# A minibinder against a Pseudonocardiaceae N-acetyltransferase

The starting design is a 64-residue minibinder that rests on an N-acetyltransferase from Pseudonocardiaceae through its helices and an extended tail. All structures and binding outcomes described here are computed, and none is measured.

Target sequence: MQPVEINTGTWYLRQIRADSAIDDRPAITAAFNEAALKRYTPQFEIPDLAAAGEYVARRAAEWERDERYSWAIAEPVSGEMVGEVGLKDVDLHQAFANASCWTHPDWRGLGIMGVALRAVLRFGFGALDLHYIGYAHAASNTSSRRVAEKCGFTLDGRLRAAALVDGAREDVLVWSRLATDP

Starting design: MKKREDFETPEAFFAYMDEVLAELLAEGYSPREAAAFMKENLDVTNDLITFRAEKEGRTLINLP

Structure prediction before any mutation:
């Protein structure tokens, strides 16, 4: 689909960009090299601005293919990237997606993701006609657990030993929201 | 700072706001500090993001 930006009333959900007007590469590089984020997202190797540029290009291209819809969470006046929120594993035929999100380390503890993810859920159920939006995190990731709880996800189960975190196996908690949920 | 009513057009006002942002950053304010200052003195955040999106032909929806 074509990209759609969302005004949440407090945070601005826009395209992830690396151009002369807006450059998200430094924020992305800082976030993915911060210890907590790196611990739970080891599959993303973003050591420098060149790798961050490839990340930006990939997130932009995925919209056209209906594979993933990703937004930068931006401070609406300065345009500063404070996090990312998105719908991944998109299957419009099954009316299915999974949520993903991260908050920049300098912006944590401000309730940003509670606002941003709820707006994306409303977009997914309302504008995209999704039925199911999943969310999954490693059991030790208490920040992701709080996001799931604050955004009204239902705990569906626990996948035994499904994650590798710091070289050790741990369970994955799986959550969902349905279009028919209150 | 000047206010929305001091300008004949929305475009002139939003160009002024972008200039104020640039000046605050050049004076050594962080982006967070500059945004807080501008918000405290001006309550036009929704119009600003709408103007920026329209200027580049981007699709914006409101889900407050």
């Amino acid at each position: 689909m074509q990209p759609v930006e969302i005004n949440t009333g407090t945070w601005y959900l826009r395209q992830i960009r690396a151009d002369s007007a807006i450059d998200d590469r430094p924020a992305i590089t800082a976030a993915f090299n911060e210890a907590a984020l790196k611990r739970y997202t080891p599959q993303f190797e973003i050591p420098d601005l060149a790798a961050a540029g490839e990340y930006v290009a990939r997130r932009a291209a995925e919209w056209e293919r209906d594979e993933r819809y990703s937004w930068a969470i931006a401070e609406p006046v300065s345009g500063e990237m404070v996090g990312e929120v998105g719908l991944k594993d998109v299957d419009l035929h099954q009316a299915f997606a999974n949520a993903s999100c991260w908050t920049h380390p300098d912006w944590r503890g401000l309730g940003i993701m509670g606002v941003a993810l709820r707006a994306v859920l409303r977009f997914g159920f309302g504008a995209l006609d999704l039925h199911y939006i999943g969310y999954a995190h490693a059991a030790s990731n208490t920040s992701s657990r709080r996001v799931a709880e604050k955004c009204g996800f239902t705990l569906d189960g626990r996948l035994r030993a499904a994650a590798l975190v710091d070289g050790a196996r741990e369970d994955v908690l799986v959550w969902s929201r349905l279009a028919t949920d209150p | 700072m000047k206010k929305r009513e001091d300008f004949e057009t929305p475009e002139a006002f939003f160009a002024y706001m972008d200039e104020v942002l640039a000046e605050l950053l050049a004076e050594g304010y962080s982006p967070r500090e500059a945004a807080a200052f501008m918000k405290e003195n001006l309550d036009v955040t929704n119009d600003l993001i709408t103007f920026r999106a329209e200027k580049e032909g981007r699709t914006l929806i409101n889900l407050p």

The binder's helices gather around the target loop that runs from Glu75 to Glu80. Ala35, Met38 and Lys39 of the second helix touch the target's Val77, while Thr45 and Ile49 of the third lie against its Pro76. The tail runs beside the target's N-terminal strand, with binder residues Thr59, Ile61 and Leu63 making backbone hydrogen bonds to Glu5 and Asn7. Salt bridges join the binder's Lys39, Glu56 and Arg58 to the target's Glu75, Arg17 and Glu5, respectively.

Each trial mutates the best design so far, called the incumbent, and is judged against it.

## 1. Ala53 to Ser

Changing Ala53 to Ser is predicted to be neutral for binding. In the binder's third helix, alanine only grazes the target's Glu5 and Tyr12. Serine hydrogen-bonds to Glu5, rests against Tyr12 and bonds to it through the backbone. Meanwhile, the binder's Arg58 loses its salt bridge and hydrogen bond to those same residues, so the gains and losses may cancel. The starting design remains the incumbent.

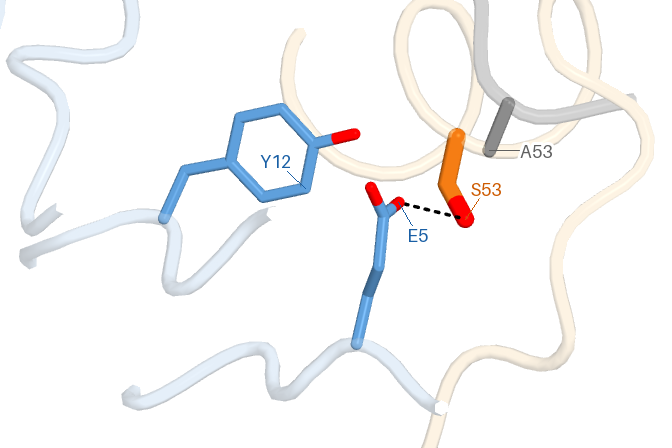
Ala53 to Ser beside the target's Glu5 and Tyr12, with the old side chain in gray, the new one in orange and target residues in blue. In every panel, a dashed line is a polar contact in that particular model; the text goes by what most predictions agree on, which may be fewer bonds.

## 2. Leu60 to Lys

The binder bearing Leu60 to Lys is predicted to underperform the incumbent by a wide margin. Leucine, in the tail's short strand, nestles among the target's Glu5, Ile6, Asn7 and Tyr12. The lysine variant cannot be placed reliably on the target, plausibly because a charged amine is costly to shelter where a hydrocarbon sat. Leucine stays.

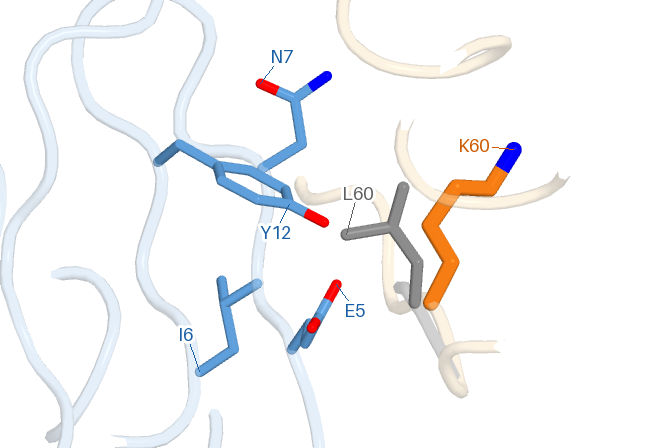
Leu60 to Lys, with the target's Glu5, Ile6, Asn7 and Tyr12.

## 3. Ala53 to Leu

With Ala53 changed to Leu, the modelled grip on the target loosens. Alanine's glancing contact with the target's Glu5 and Tyr12 gives way to an uncertain binding arrangement. Since serine is tolerated here, the likely difficulty is that leucine needs more room than the site offers. The mutation is dropped.

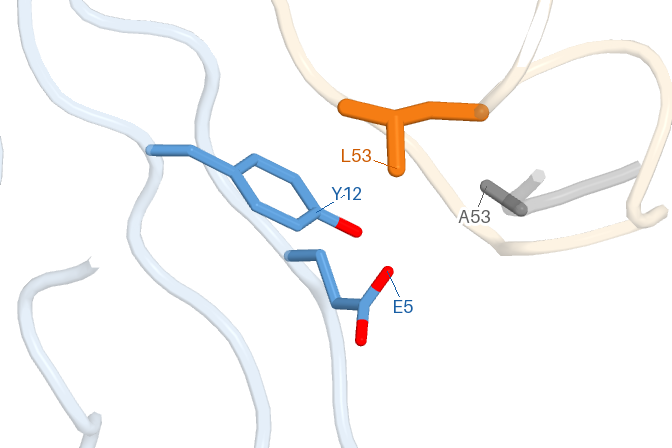
Ala53 to Leu, with the target's Glu5 and Tyr12.

## 4. Ile61 to Val

The Ile61 to Val variant maintains its predicted affinity. Isoleucine, in the binder's strand, lies against the target's Val4, Ile6 and Phe123. Valine, one carbon smaller, no longer reaches Phe123 but keeps the other contacts and the backbone hydrogen bonds to Glu5 and Asn7. The Phe123 contact appears dispensable at this position, but nothing is gained and the incumbent stands.

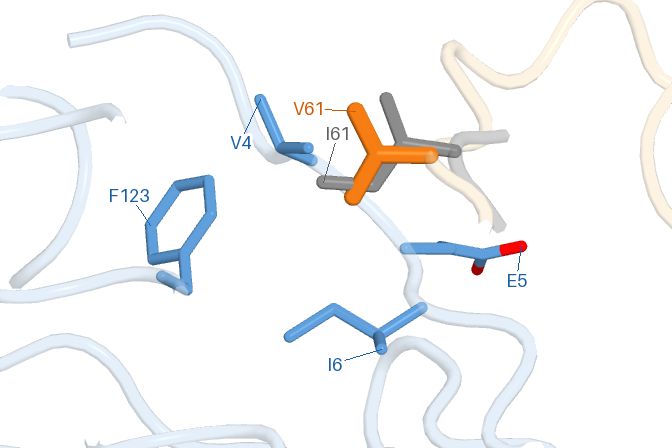
Ile61 to Val, with the target's Val4, Glu5, Ile6 and Phe123.

## 5. Ile61 to Leu

By prediction, Ile61 to Leu is probably a neutral change. Leucine preserves the backbone pairing and the contacts with the target's Val4 and Phe123, while giving up Ile6. Together with the valine result, this suggests that the site accepts aliphatic side chains of several shapes. Isoleucine is retained.

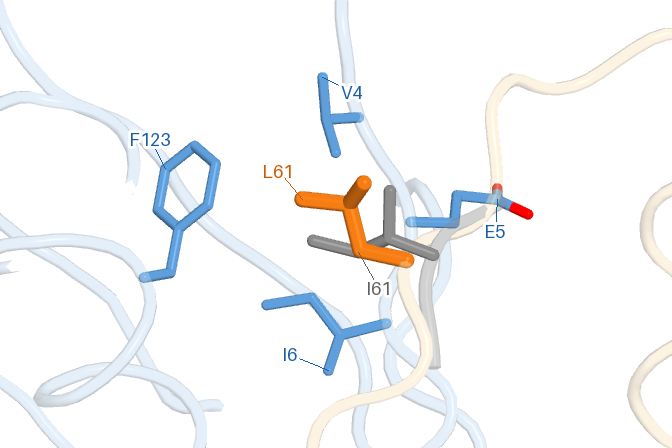
Ile61 to Leu, with the target's Val4, Glu5, Ile6 and Phe123.

## 6. Arg58 to Met

Changing Arg58 to Met is computed to be strongly destabilizing for binding. From the loop before the binder's strand, arginine forms a salt bridge with the target's Glu5 and a hydrogen bond to Tyr12, although it also sits near the like charge of Arg17. Methionine cannot replace these polar interactions, and the variant finds no dependable placement. Attraction to Glu5 seems to outweigh any repulsion from Arg17, and arginine stays.

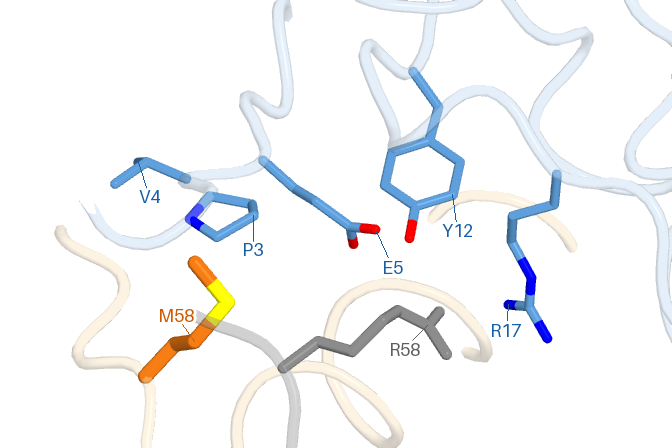
Arg58 to Met, laid onto the earlier design's pose, with the target's Glu5, Tyr12 and Arg17 among the residues drawn.

## 7. Ala35 to Val

The binder bearing Ala35 to Val is expected to perform like the incumbent. Either side chain touches the target's Glu75 and Val77 from the second helix, so the extra methyl groups find no new partner. Elsewhere, some contacts form and others lapse, with no evident net benefit. The mutation is not carried forward.

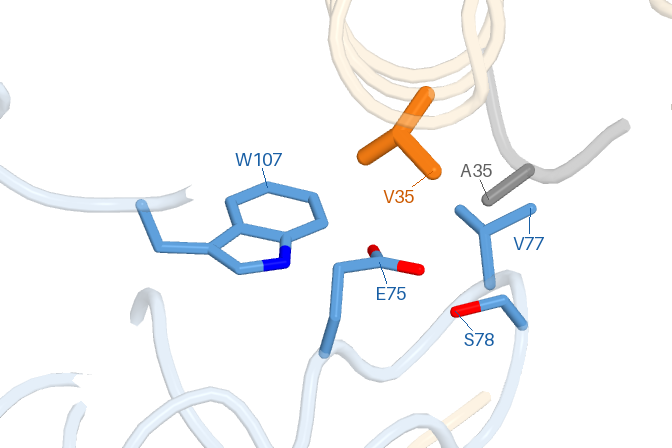
Ala35 to Val, with the target's Glu75, Val77, Ser78 and Trp107.

## 8. Ala53 to Tyr and Arg58 to Glu

With Ala53 changed to Tyr and Arg58 to Glu, the predicted grip loosens greatly. Both original residues lie by the target's Glu5 and Tyr12, and no trustworthy arrangement emerges for their replacements. Tyrosine may crowd a small site, while glutamate would turn attraction to Glu5 into repulsion. Either could account for the loss, and the pair is discarded.

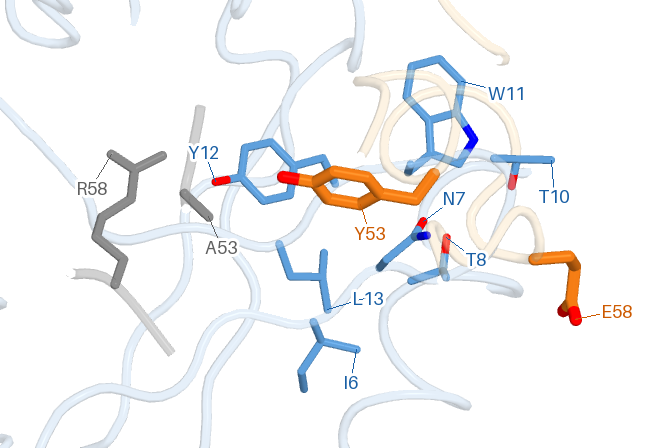
Ala53 to Tyr and Arg58 to Glu, laid onto the earlier design's pose, with target residues including Ile6, Asn7, Trp11 and Tyr12.

## 9. Pro64 to Arg

The Pro64 to Arg variant's predicted affinity increases. Proline, the binder's last residue, offers only a backbone hydrogen bond to the target's Arg122. Arginine keeps that bond and also lies against the target's Thr8 and Gly9. It forms no salt bridge, so reach and flexibility may matter more than charge.

Contacts shift elsewhere too: the binder's Leu48 meets the target's Pro76 as Thr45 leaves it, and the benefit need not be wholly local. This variant becomes the incumbent.

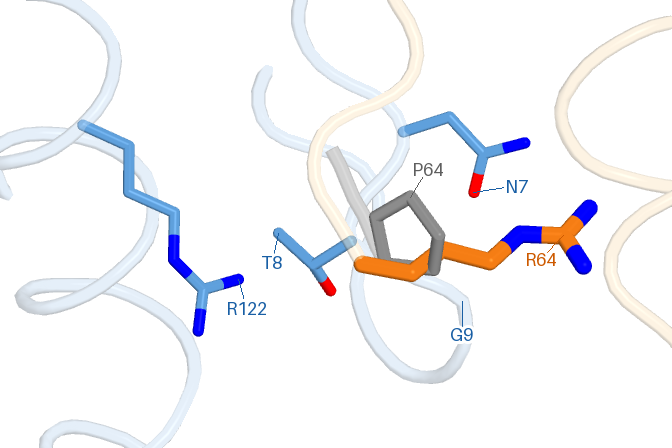
Pro64 to Arg, with the target's Asn7, Thr8, Gly9 and Arg122.

## 10. Pro31 to His and Arg32 to Met

Pro31 to His with Arg32 to Met probably makes a worse binder, according to the prediction. Both sit in the second helix. Histidine keeps proline's contact with the target's Glu80, and methionine keeps arginine's contacts with Trp107 and Leu110, but the hydrogen bonds to the target backbone at Asp106 and Arg108 disappear. Their loss is a reasonable explanation, although the two mutations are not tested separately. Neither is kept.

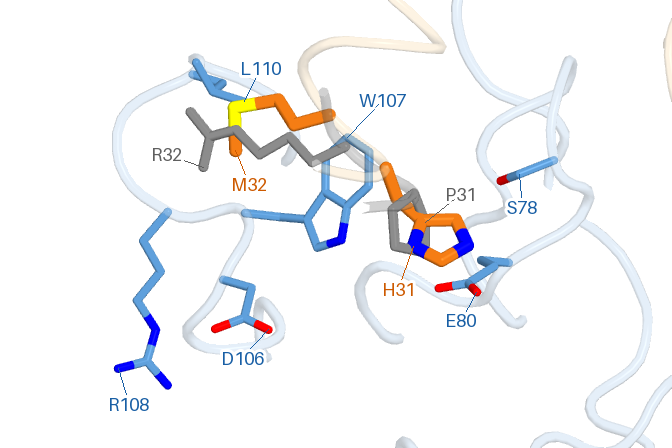
Pro31 to His and Arg32 to Met, with target residues including Glu80, Asp106, Trp107, Arg108 and Leu110.

## 11. Thr45 to Val

Changing Thr45 to Val is predicted to destabilize binding severely. In the incumbent, this third-helix threonine has no persistent contact with the target. Valine, which trades the hydroxyl for a methyl group, touches the target's Pro76 and Val77, while the binder's Leu48 loses its hold on both. Other contacts come and go, and the exchange does not explain so large a loss. Threonine stays.

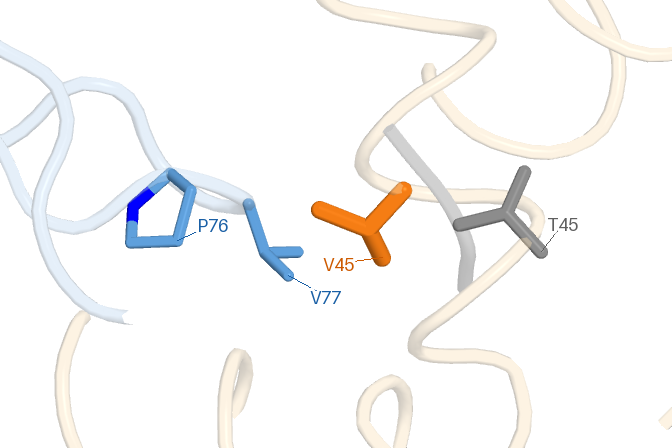
Thr45 to Val, with the old binder laid onto the new pose beside the target's Pro76 and Val77.

## 12. Ile49 to Lys

The binder bearing Ile49 to Lys falls far behind the incumbent in predicted binding. From the third helix, isoleucine touches the target's Asn7, Tyr12 and Pro76, spanning its strands and the adjacent loop. With lysine, the complex has no well-defined geometry. An aromatic ring and a proline suit a hydrophobic partner, and there is presumably little to compensate a buried charge. The mutation is rejected.

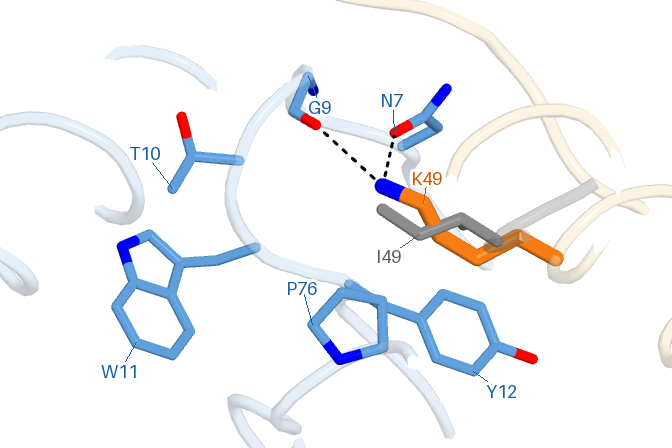
Ile49 to Lys, with target residues including Asn7, Tyr12 and Pro76.

## 13. Arg52 to Trp

With Arg52 changed to Trp, the modelled grip tightens. Arginine reaches from the third helix to hydrogen-bond with the target backbone at Pro76 and Val77. Tryptophan retains the bond to Pro76 and settles against the target's Tyr12, Ile22 and Gly79. Its indole combines a hydrogen-bond donor with a broad nonpolar face, which appears to suit this mixed surface. Although some contacts lapse, including that of the binder's Leu21 with the target's Ser78, Trp52 joins Arg64 in the incumbent.

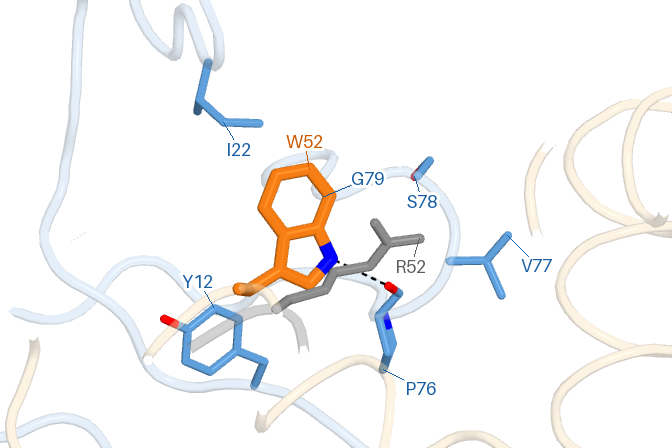
Arg52 to Trp, with the target's Tyr12, Ile22 and Pro76 through Gly79.

## 14. Trp52 to Val

The Trp52 to Val variant's computed affinity decreases sharply. Valine still touches the target's Tyr12, but it reaches neither Ile22 nor Gly79, and its side chain has no donor for Pro76. The binder's neighboring Ala53 also loses contact with Tyr12. Hydrophobic character alone seems insufficient without the reach and hydrogen bonding that arginine and tryptophan share. Tryptophan is retained.

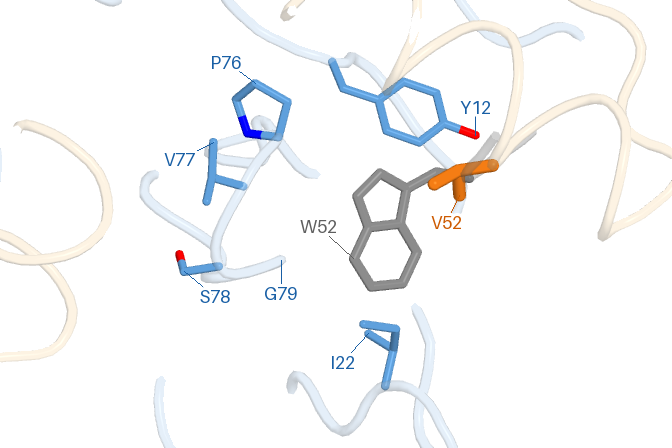
Trp52 to Val, with the target's Tyr12, Ile22 and Pro76 through Gly79.

## 15. Ile61 to Lys

Ile61 to Lys is, by prediction, probably a far worse binder. In the incumbent, isoleucine covers the target's Val4 and Phe123 while its backbone pairs with Glu5 and Asn7. The lysine variant yields no convincing complex. Since valine and leucine are both tolerated, the likely cause is the charge brought onto a nonpolar patch, which may also unsettle the strand pairing. The incumbent is unchanged.

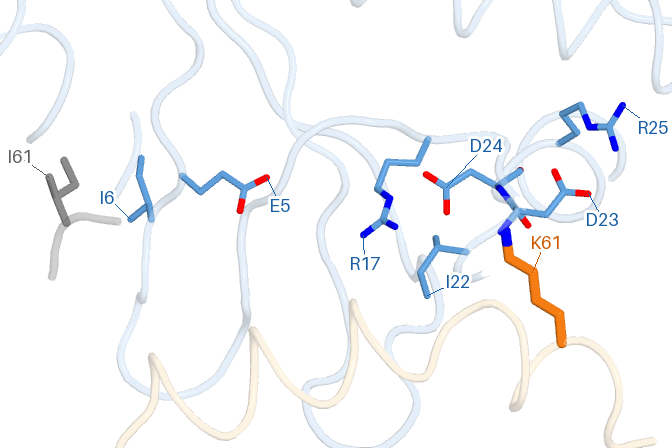
Ile61 to Lys, laid onto the earlier design's pose, with target residues including Glu5, Ile6, Arg17 and Ile22.

## 16. Lys39 to Arg and Asn62 to Asp

Changing Lys39 to Arg and Asn62 to Asp is predicted to stabilize binding. In the second helix, arginine preserves lysine's salt bridge to the target's Glu75 and its contact with Pro76, and adds packing against Trp11 and Glu75. In the strand, aspartate gives up asparagine's hydrogen bond to the target's Asn7 and merely brushes it. The binder's Arg32 also gains salt bridges to the target's Glu80 and Asp106.

A flat guanidinium group is a good companion for both a carboxylate and an aromatic ring, but the trial cannot assign the gain to either mutation. Both enter the incumbent.

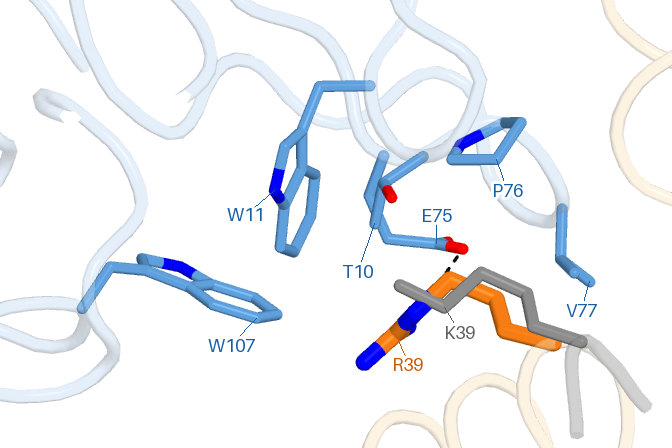
Lys39 to Arg, with target residues including Trp11, Glu75 and Pro76.

## 17. Arg39 to Lys and Arg64 to Pro

The binder bearing Arg39 to Lys and Arg64 to Pro is predicted to underperform the incumbent. Lysine touches only the target's Pro76, losing Trp11 and the salt bridge to Glu75. Proline makes a backbone hydrogen bond to the target's Arg122 but leaves Thr8 and Gly9, and the binder's Arg32 loses its salt bridges. The result agrees with the earlier preference for Arg64, though it does not isolate the role of Arg39. Both arginines stay.

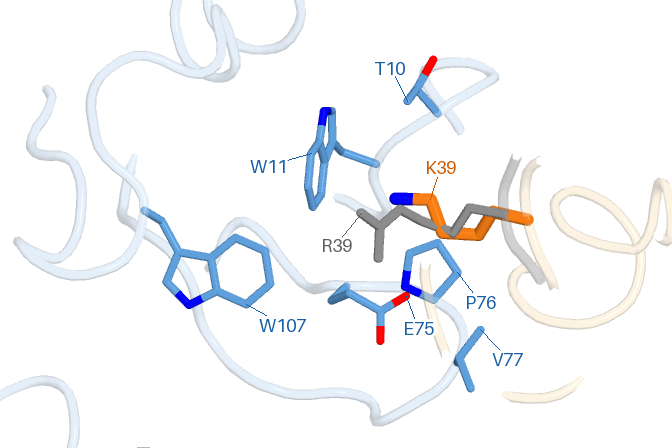
Arg39 to Lys, with target residues including Trp11, Glu75 and Pro76.

## The final design and what the target favors

The best design overall is the incumbent from trial 16, carrying Lys39 to Arg, Arg52 to Trp, Asn62 to Asp and Pro64 to Arg. Its predicted binding is far better than that of the starting design, and its interface is modelled with confidence.

Final design: MKKREDFETPEAFFAYMDEVLAELLAEGYSPREAAAFMRENLDVTNDLITFWAEKEGRTLIDLR

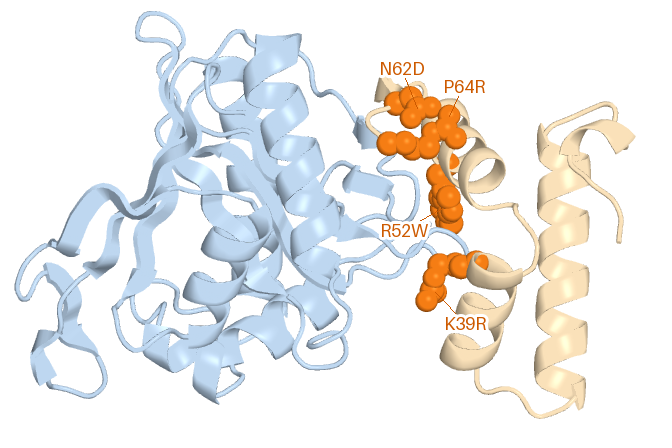
The whole final complex, with the target in pale blue, the binder in pale orange and the side chains that differ from the start as orange spheres.

The predictions favor a binder that pairs its backbone with the target's Glu5 and Asn7 and covers the adjoining surface with hydrophobic side chains at positions 49, 60 and 61. Isoleucine, valine and leucine serve about equally at 61. Position 52 does best with tryptophan, which spreads over the target's Tyr12, Ile22 and Gly79 while bonding to the backbone of Pro76. Position 53 is best kept small.

Around this core, the favored design sets binder arginines against the target's acidic residues: Arg58 at Glu5, Arg39 at Glu75, and Arg32 at Glu80 and Asp106, with the evidence for the last two arginines coming only from paired mutations. At the binder's end, arginine is preferred to proline beside the target's Thr8 and Gly9.

The predictions disfavor lysine at binder positions 49, 60 and 61, a bulky side chain at 53, a short one such as valine at 52, and the removal of Arg58. They also favor threonine over valine at 45, for reasons the contacts leave unexplained.